The target is replication protein A from Methanococcus maripaludis, possibly a single domain of it: MNYKISELMPNLSGTINAEVVAAYPKKEFSRKDGTKGQLKSLFLKDDTGSIRGTLWNELADFEVKKGDIAEVSGYVKQGYSGLEISVDNIGIIEKSLEHHHHHH

The starting binder is a nanobody: QVQLQESGGGLVQAGGSLRLSCAASGSTSRIRAMGWYRQAPGKQRELVAVIVSRGTNYADSVKGRFTISRDNAKNTVYLQMDSLRPEDTAVYYCNAGVLAAPPANYWGQGTQVTVSS

Predicted starting complex, target first:
Amino acid sequence: MNYKISELMPNLSGTINAEVVAAYPKKEFSRKDGTKGQLKSLFLKDDTGSIRGTLWNELADFEVKKGDIAEVSGYVKQGYSGLEISVDNIGIIEKSLEHHHHHH
Amino acid sequence: QVQLQESGGGLVQAGGSLRLSCAASGSTSRIRAMGWYRQAPGKQRELVAVIVSRGTNYADSVKGRFTISRDNAKNTVYLQMDSLRPEDTAVYYCNAGVLAAPPANYWGQGTQVTVSS
């Protein structure tokens, strides 16, 4: 079932369609067992709200730009600043006309 | 601010039924989702059922046995639990997701359900 961002709840696995408002630089992190990982943070919005999403490990290499409309699937968890989505799959539905505007 | 009050828990024999209720008060017009969670001793809290304006969703372990429903006039969500099993024994919690940036969630105090064999 596709959800609106305002309908997300803790521990829900679900899919949203959202505009990428920001895509932050990839960064590395260390796990408790000493292994390394990487992540990329996204700020996502639809007509009902906004939510932070995290692309983990190999998904952090996924090419996504501000203004893309994406289908994002993942697990909703309670973070420090509120709900977040831990992304397990992402695809670009369409590149918006906003791509043309950032060439100014 | 949303306050949630669960009721309807109790002791029931395996194969029996219970209906839980969760009455919401306060800023209820901002509620966008309601759901039931459960936590058995020694286990993590798990999502059981969720209701949004466009539909419902259930954990696989309860599909076909549990039904979530809503009475908008009473600001109340229900969980009808049929064909209960001992493994359904848990504290059941109501949660309301509300329109906010980022989305906010409010929890009830929980109601105990005990299913005896």

Both chains are numbered sequentially, without an antibody numbering scheme. All structures and outcomes here are model predictions, and none comes from an experiment.

The site centres on the target's N-terminal stretch, from M1 to L12, which includes a short helix at I5 to E7. The binder's A33, Y37, V50 and N95 surround target M9, and Y37 also hydrogen-bonds to the backbone of target P10. Binder R32, V52 and P103 lie against the helix, while framework L47 covers target N11 and L12.

## Variant 1: CDR2 and CDR3

With R54K, N57K, A100G and N105S, the modelled interaction gets stronger, and this variant becomes the current lead. R54 forms a salt bridge with target E7 and a hydrogen bond to the target's N2 backbone, whereas K54 only grazes target M1 and N2. Position 57 trades a hydrogen bond with target Y3 for one with the target's S13 backbone.

In CDR3, G100 comes within reach of target G49, S105 keeps the contact with target P10, and the unchanged P102 settles against target L83. Glycine's flexibility may help the loop fit, but no substitution can be credited alone.

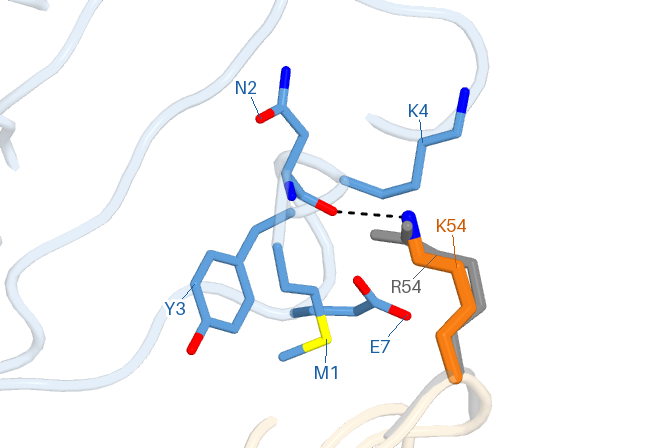
R54K near target M1, N2, Y3 and E7, with the old side chain gray, the new one orange and target residues blue. Dashes in these pictures mark polar contacts in a single prediction; a bond that most other predictions lack is treated as absent in the text.

## Variant 2: positions 54 and 57

K54R and K57N restore the starting residues, and the modelled interaction weakens. The hydrogen bonds to target N2 and Y3 return, the one to target S13 goes, and the salt bridge does not reappear. The lysines are favored as a pair here, though the contacts do not show why.

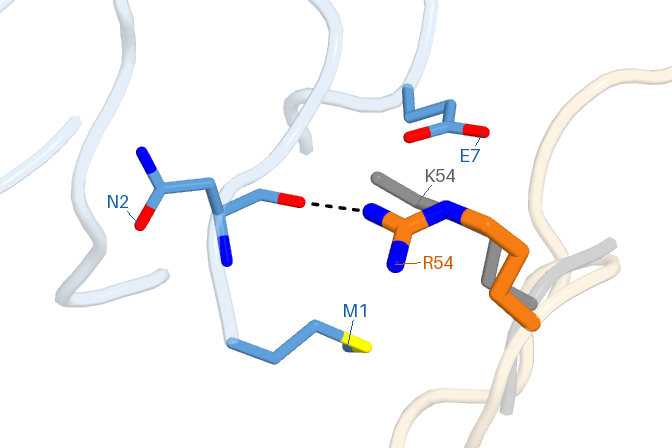
K54R beside target M1, N2 and E7.

## Variant 3: positions 35 and 99

Combining G35L and L99Q makes the modelled interaction much weaker, with no reliable placement of the binder. In the current lead, G35 just reaches target M9, and L99 brushes target S6 and T48. A leucine at 35 may crowd the methionine, although the polar glutamine could also contribute.

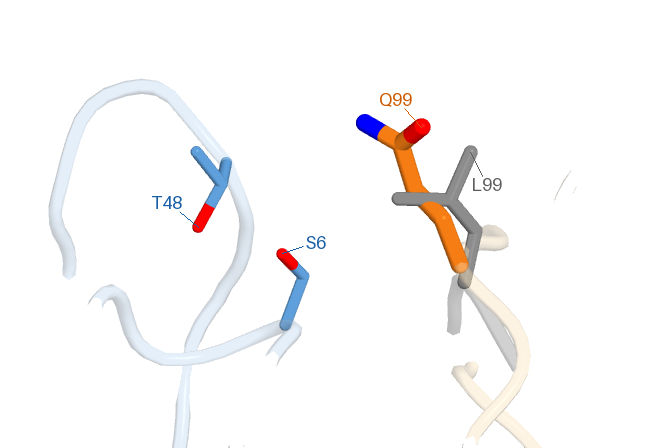
L99Q, laid onto the earlier design's pose, with target S6 and T48.

## Variant 4: positions 100 and 105

G100S and S105T yield a weaker modelled interaction. The light contact at 100 moves from target G49 to T48, and T105 only skims target P10, Q78 and L83, where S105 sits firmly against P10. Binder P102 also loses target G82 and L83, and P103 loses target S6. These small additions seem to unseat the neighbouring prolines.

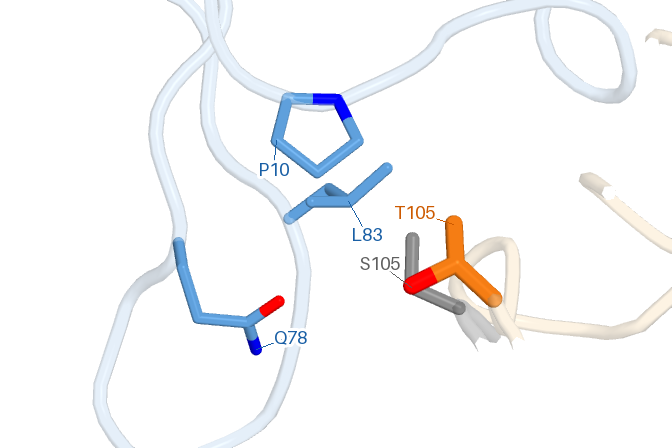
S105T among target P10, Q78 and L83.

## Variant 5: positions 32 and 103

The modelled interaction is far weaker with R32N and P103A. N32 keeps the contact with target S6 and adds a hydrogen bond to it. A103 leaves target I5 and S6 for backbone hydrogen bonds with target S50 and L83, while G100 pairs with the backbone of target T48 and S50.

Meanwhile, binder P102 loses target G82 and L83, and target M9 gains binder Y37 but loses A33. Unlike proline, alanine has a backbone NH to donate, which may encourage this rearrangement. Extra hydrogen bonds need not make up for lost packing.

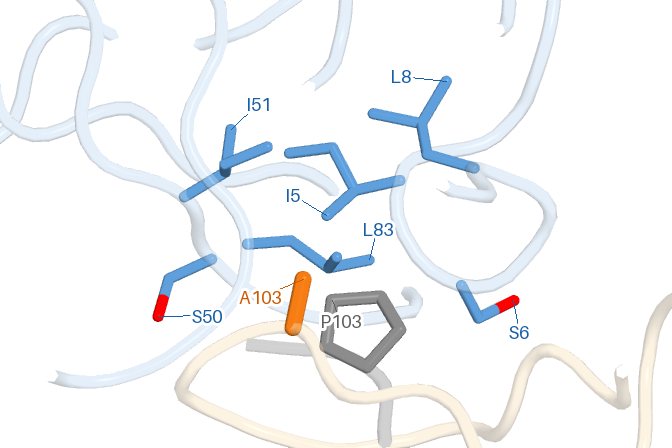
P103A with target I5, S6, S50 and L83.

## Variant 6: all three CDRs

R32E, S53V, K57T and P102A together weaken the modelled interaction sharply, leaving the binding geometry uncertain. They replace binder residues that meet target S6, E7, S13 and the G82–L83 pair, respectively. Glutamate near the acidic target E7 and removal of the proline ring are both plausible costs.

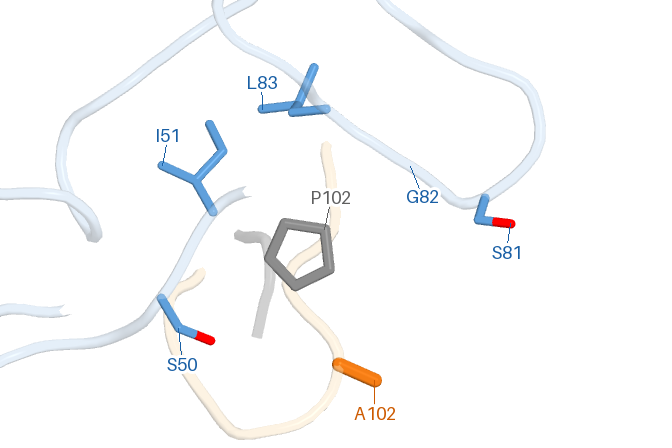
P102A, laid onto the earlier design's pose, near target I51, G82 and L83.

## Variant 7: positions 55 and 57

After G55L and K57I, the modelled interaction is much weaker and the binder has no dependable position. Isoleucine's side chain cannot make K57's hydrogen bond to target S13. G55 lies just beside target M1, and may permit a CDR2 turn that leucine would strain.

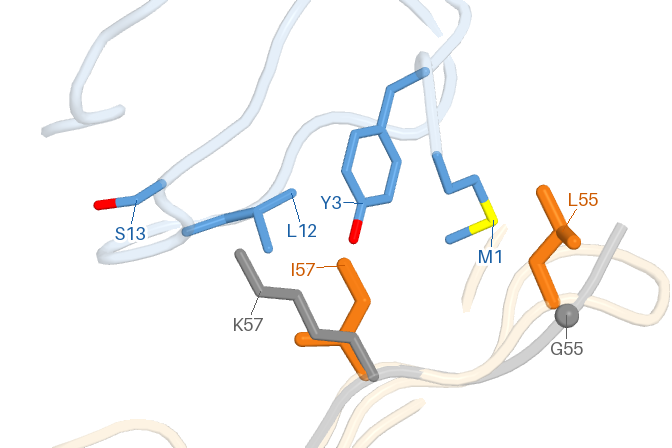
K57I and G55L, laid onto the earlier design's pose, with target M1, Y3, L12 and S13.

## Variant 8: positions 54 and 103

K54M with P103R also gives a much weaker modelled interaction. M54 keeps no lasting contact, and binder V52 loses target M1. Where P103 rests on the helix, R103 hydrogen-bonds to the backbone of target I5, L8 and L83. Binder G100 and S105 gain bonds to target T48 and Q78, but P102 comes away from target G82 and L83. As in variant 5, new polar contacts seem a poor exchange for the proline packing.

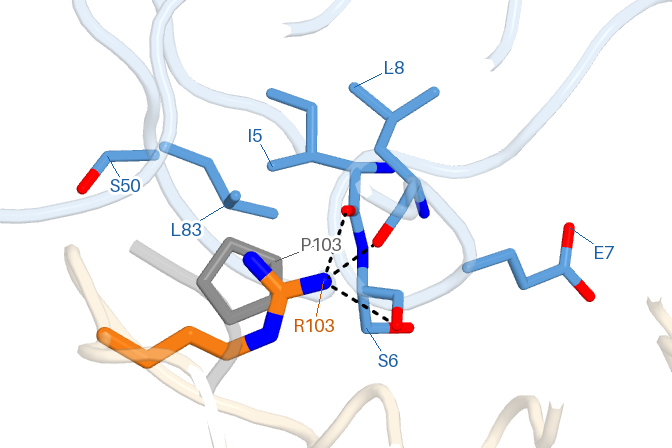
P103R among target I5, S6, L8 and L83.

## Variant 9: positions 57 and 104

K57D and A104V strengthen the modelled interaction, giving a new current lead. D57 gives up the bond to target S13, lies against target M1 and hydrogen-bonds to target Y3, whose hydroxyl is a natural partner for a carboxylate. N57 also reaches that tyrosine in variant 2, so the bond alone is unlikely to explain the gain.

Neither alanine nor valine at 104 makes steady contact, so any effect there is probably indirect. The gain comes despite binder V50 losing target M9 and V52 losing target M1.

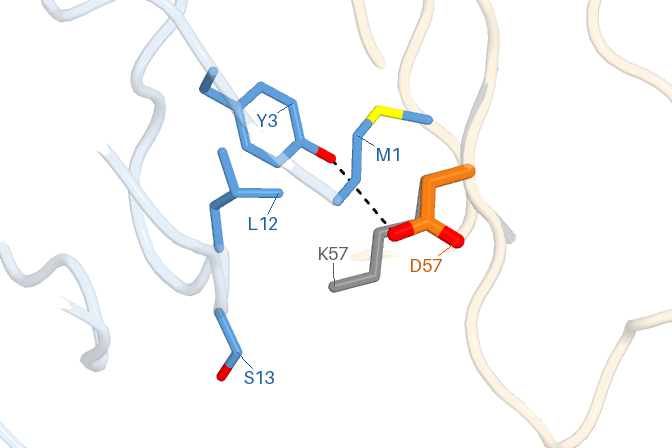
K57D with target M1, Y3, L12 and S13.

## Variant 10: positions 35, 53, 101 and 105

With G35S, S53A, A101V and S105Y, the modelled interaction gets weaker. Positions 35 and 53 keep their faint contacts with target M9 and E7, while 101 loses its touch on target S50. Y105 spreads beyond target P10 to M9 and L83 and hydrogen-bonds to the target's L8 backbone.

Binder V52 regains target M1, but Y37 loses its packing against target P10, P102 loses target G82, and R45 loses a hydrogen bond to target N11. The large ring may gain its contacts at its neighbours' expense.

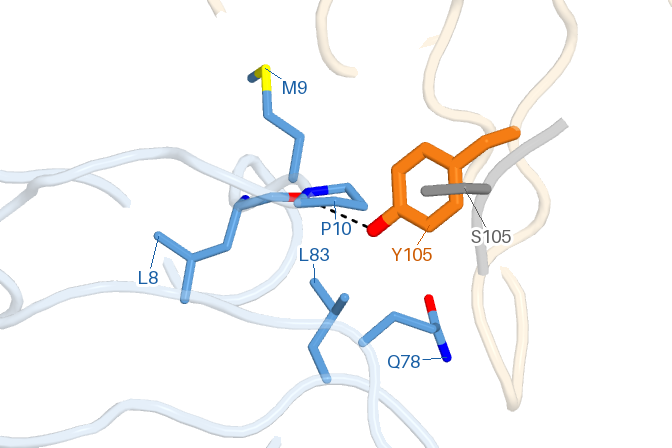
S105Y beside target L8, M9, P10 and L83.

## Variant 11: positions 55 and 103

Pairing G55L with P103I greatly weakens the modelled interaction, and no trustworthy arrangement emerges. Isoleucine is hydrophobic enough for target I5, but lacks the ring that constrains proline's backbone. G55L, next to target M1, also appears in variant 7, so either substitution could be responsible.

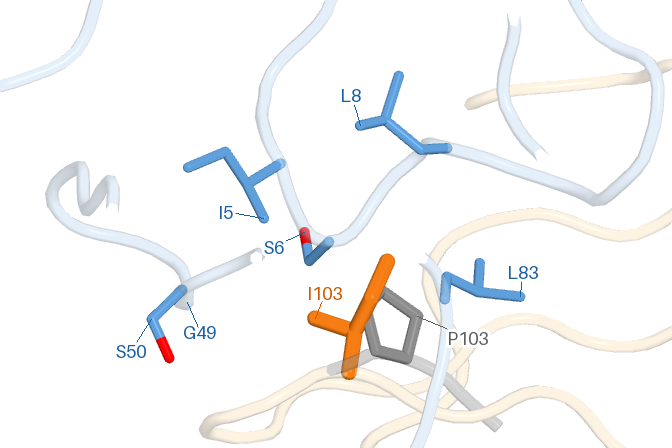
P103I near target I5, S6, L8 and L83.

## Variant 12: positions 35 and 102

G35S and P102D leave the modelled interaction far weaker and the binder's placement unresolved. In the current lead, P102 nestles against target I51, G82 and L83, a nonpolar patch where burying a charge should be costly. Since S35 still fits beside target M9 in variant 10, the aspartate is the likelier cause.

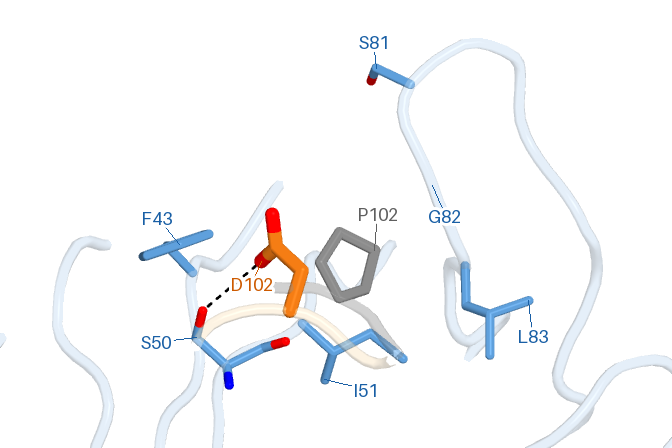
P102D at target I51, G82 and L83.

## Variant 13: positions 33 and 35

A large drop in the modelled interaction follows A33K and G35M, with no convincing complex. A33 sits against target E7 and M9, and G35 borders the same methionine. Lysine might seem a good partner for the glutamate, but long side chains probably overfill this space.

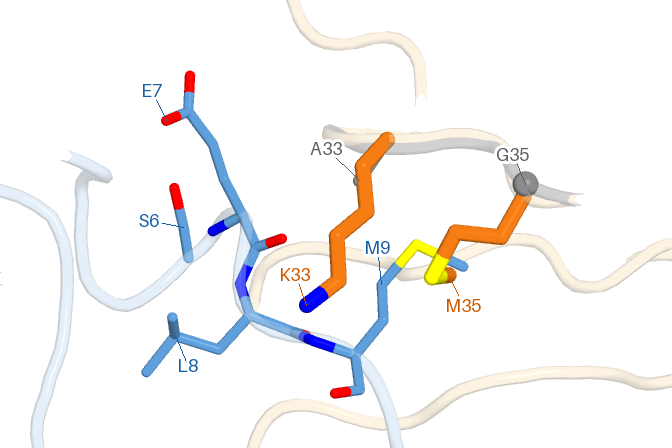
A33K and G35M, laid onto the earlier design's pose, with target S6, E7, L8 and M9.

## Variant 14: positions 34, 53, 57 and 102

M34E, S53R, D57L and P102V make the modelled interaction much weaker, and the new contacts cannot be trusted. Charges replace binder residues that lightly touch target M9 and E7. Leucine cannot keep D57's bond to target Y3, and valine changes the shape presented to target I51, G82 and L83. These effects cannot be separated.

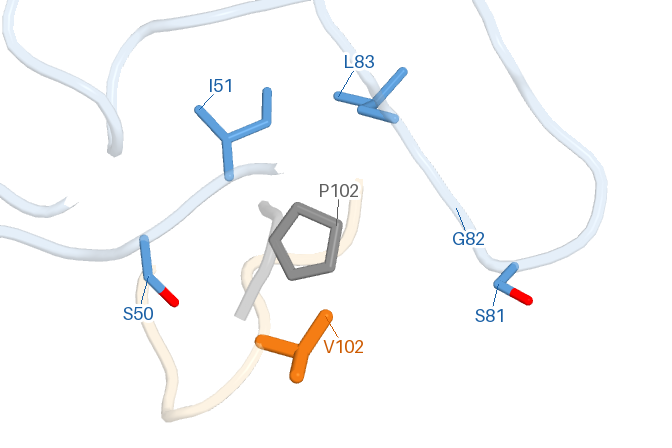
P102V, laid onto the earlier design's pose, near target I51, G82 and L83.

## Variant 15: positions 33, 55, 99 and 102

The modelled interaction weakens greatly with A33Y, G55P, L99W and P102T, and the binder finds no clear footing. Large rings replace A33, by target E7 and M9, and L99, by target S6 and T48. CDR2 loses a flexible glycine while CDR3 loses a rigid proline. Crowding and altered loop shapes are both possible causes.

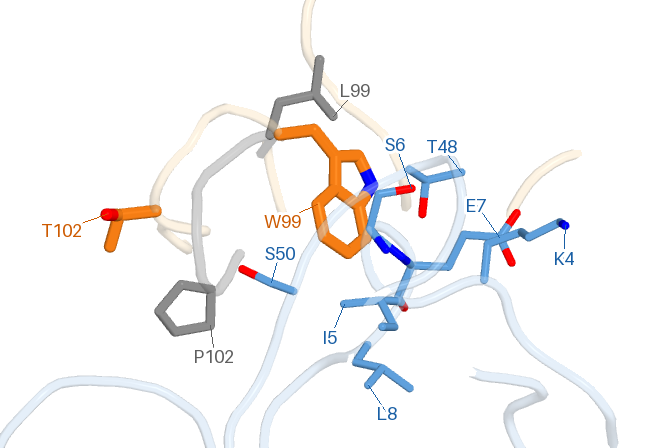
P102T and L99W, laid onto the earlier design's pose, with target I5, S6, T48 and S50.

## Variant 16: CDR2 and position 99

S53R, K54R, D57N and L99A produce a far weaker modelled interaction, without a credible binding mode. In the current lead, K54 meets target M1 and hydrogen-bonds to the target's N2 backbone. R54 and N57 both allow a defined complex in variant 2, so suspicion falls more on a bulky R53 beside target E7, or on shortening L99.

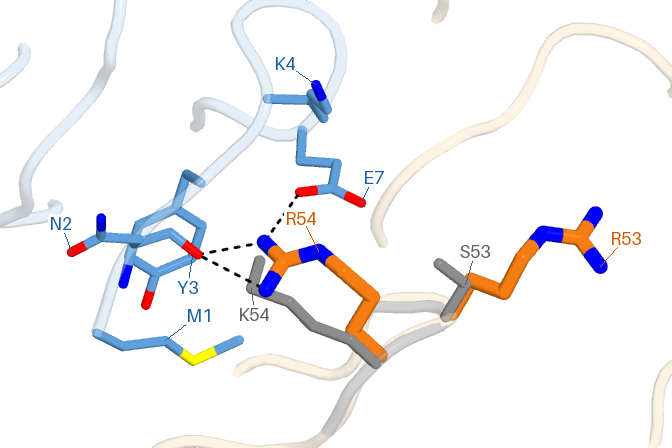
K54R and S53R near target M1, N2, Y3 and E7.

## Variant 17: positions 34 and 95

With M34Y and N95L, the modelled interaction gets stronger, and this variant becomes the current lead. Y34, like the methionine it replaces, only brushes target M9. N95 lies against that target residue, whereas the similarly sized but nonpolar L95 covers both M9 and P10.

Binder V50 regains target M9 as A33 loses it, and R45's bond to target N11 goes. Better hydrophobic packing by L95 is a reasonable explanation, although Y34 may contribute.

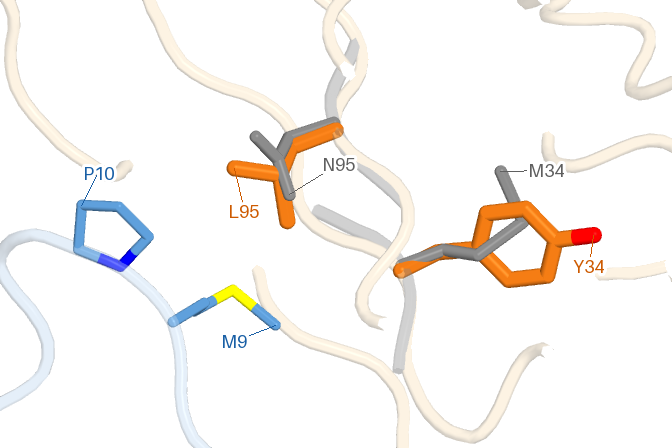
N95L and M34Y with target M9 and P10.

## What the target wants from a binder

The best design overall is variant 17: QVQLQESGGGLVQAGGSLRLSCAASGSTSRIRAYGWYRQAPGKQRELVAVIVSKGTDYADSVKGRFTISRDNAKNTVYLQMDSLRPEDTAVYYCLAGVLGAPPVSYWGQGTQVTVSS

It carries M34Y, R54K, N57D, N95L, A100G, A104V and N105S relative to the start. Its modelled interaction is far stronger, and its interface is predicted with confidence.

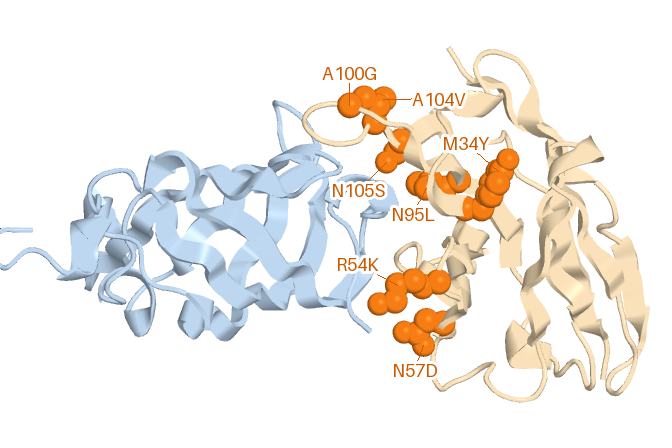
The whole final complex, with the target pale blue, the binder pale orange and side chains that differ from the start as orange spheres.

The predictions favor hydrophobic and aromatic side chains around target M9 and P10, supplied by binder Y37, V50 and L95, with L47 covering target N11 and L12. They also favor the CDR3 prolines, P102 against target I51, G82 and L83, and P103 against target I5 and S6. Along the helix, binder R32 meets target S6, while the compact A33, V52 and S53 meet target E7, the serine through a hydrogen bond. Lysine at binder position 54 and aspartate at 57 are favored too, though neither is among the final design's firm contacts.

The predictions argue against bulk at binder positions 33, 35 and 53, replacing G55 or either proline, and enlarging G100 and S105. Each warning rests on substitutions made in combination. Across these variants, preserving close nonpolar packing appears to matter more than adding hydrogen bonds.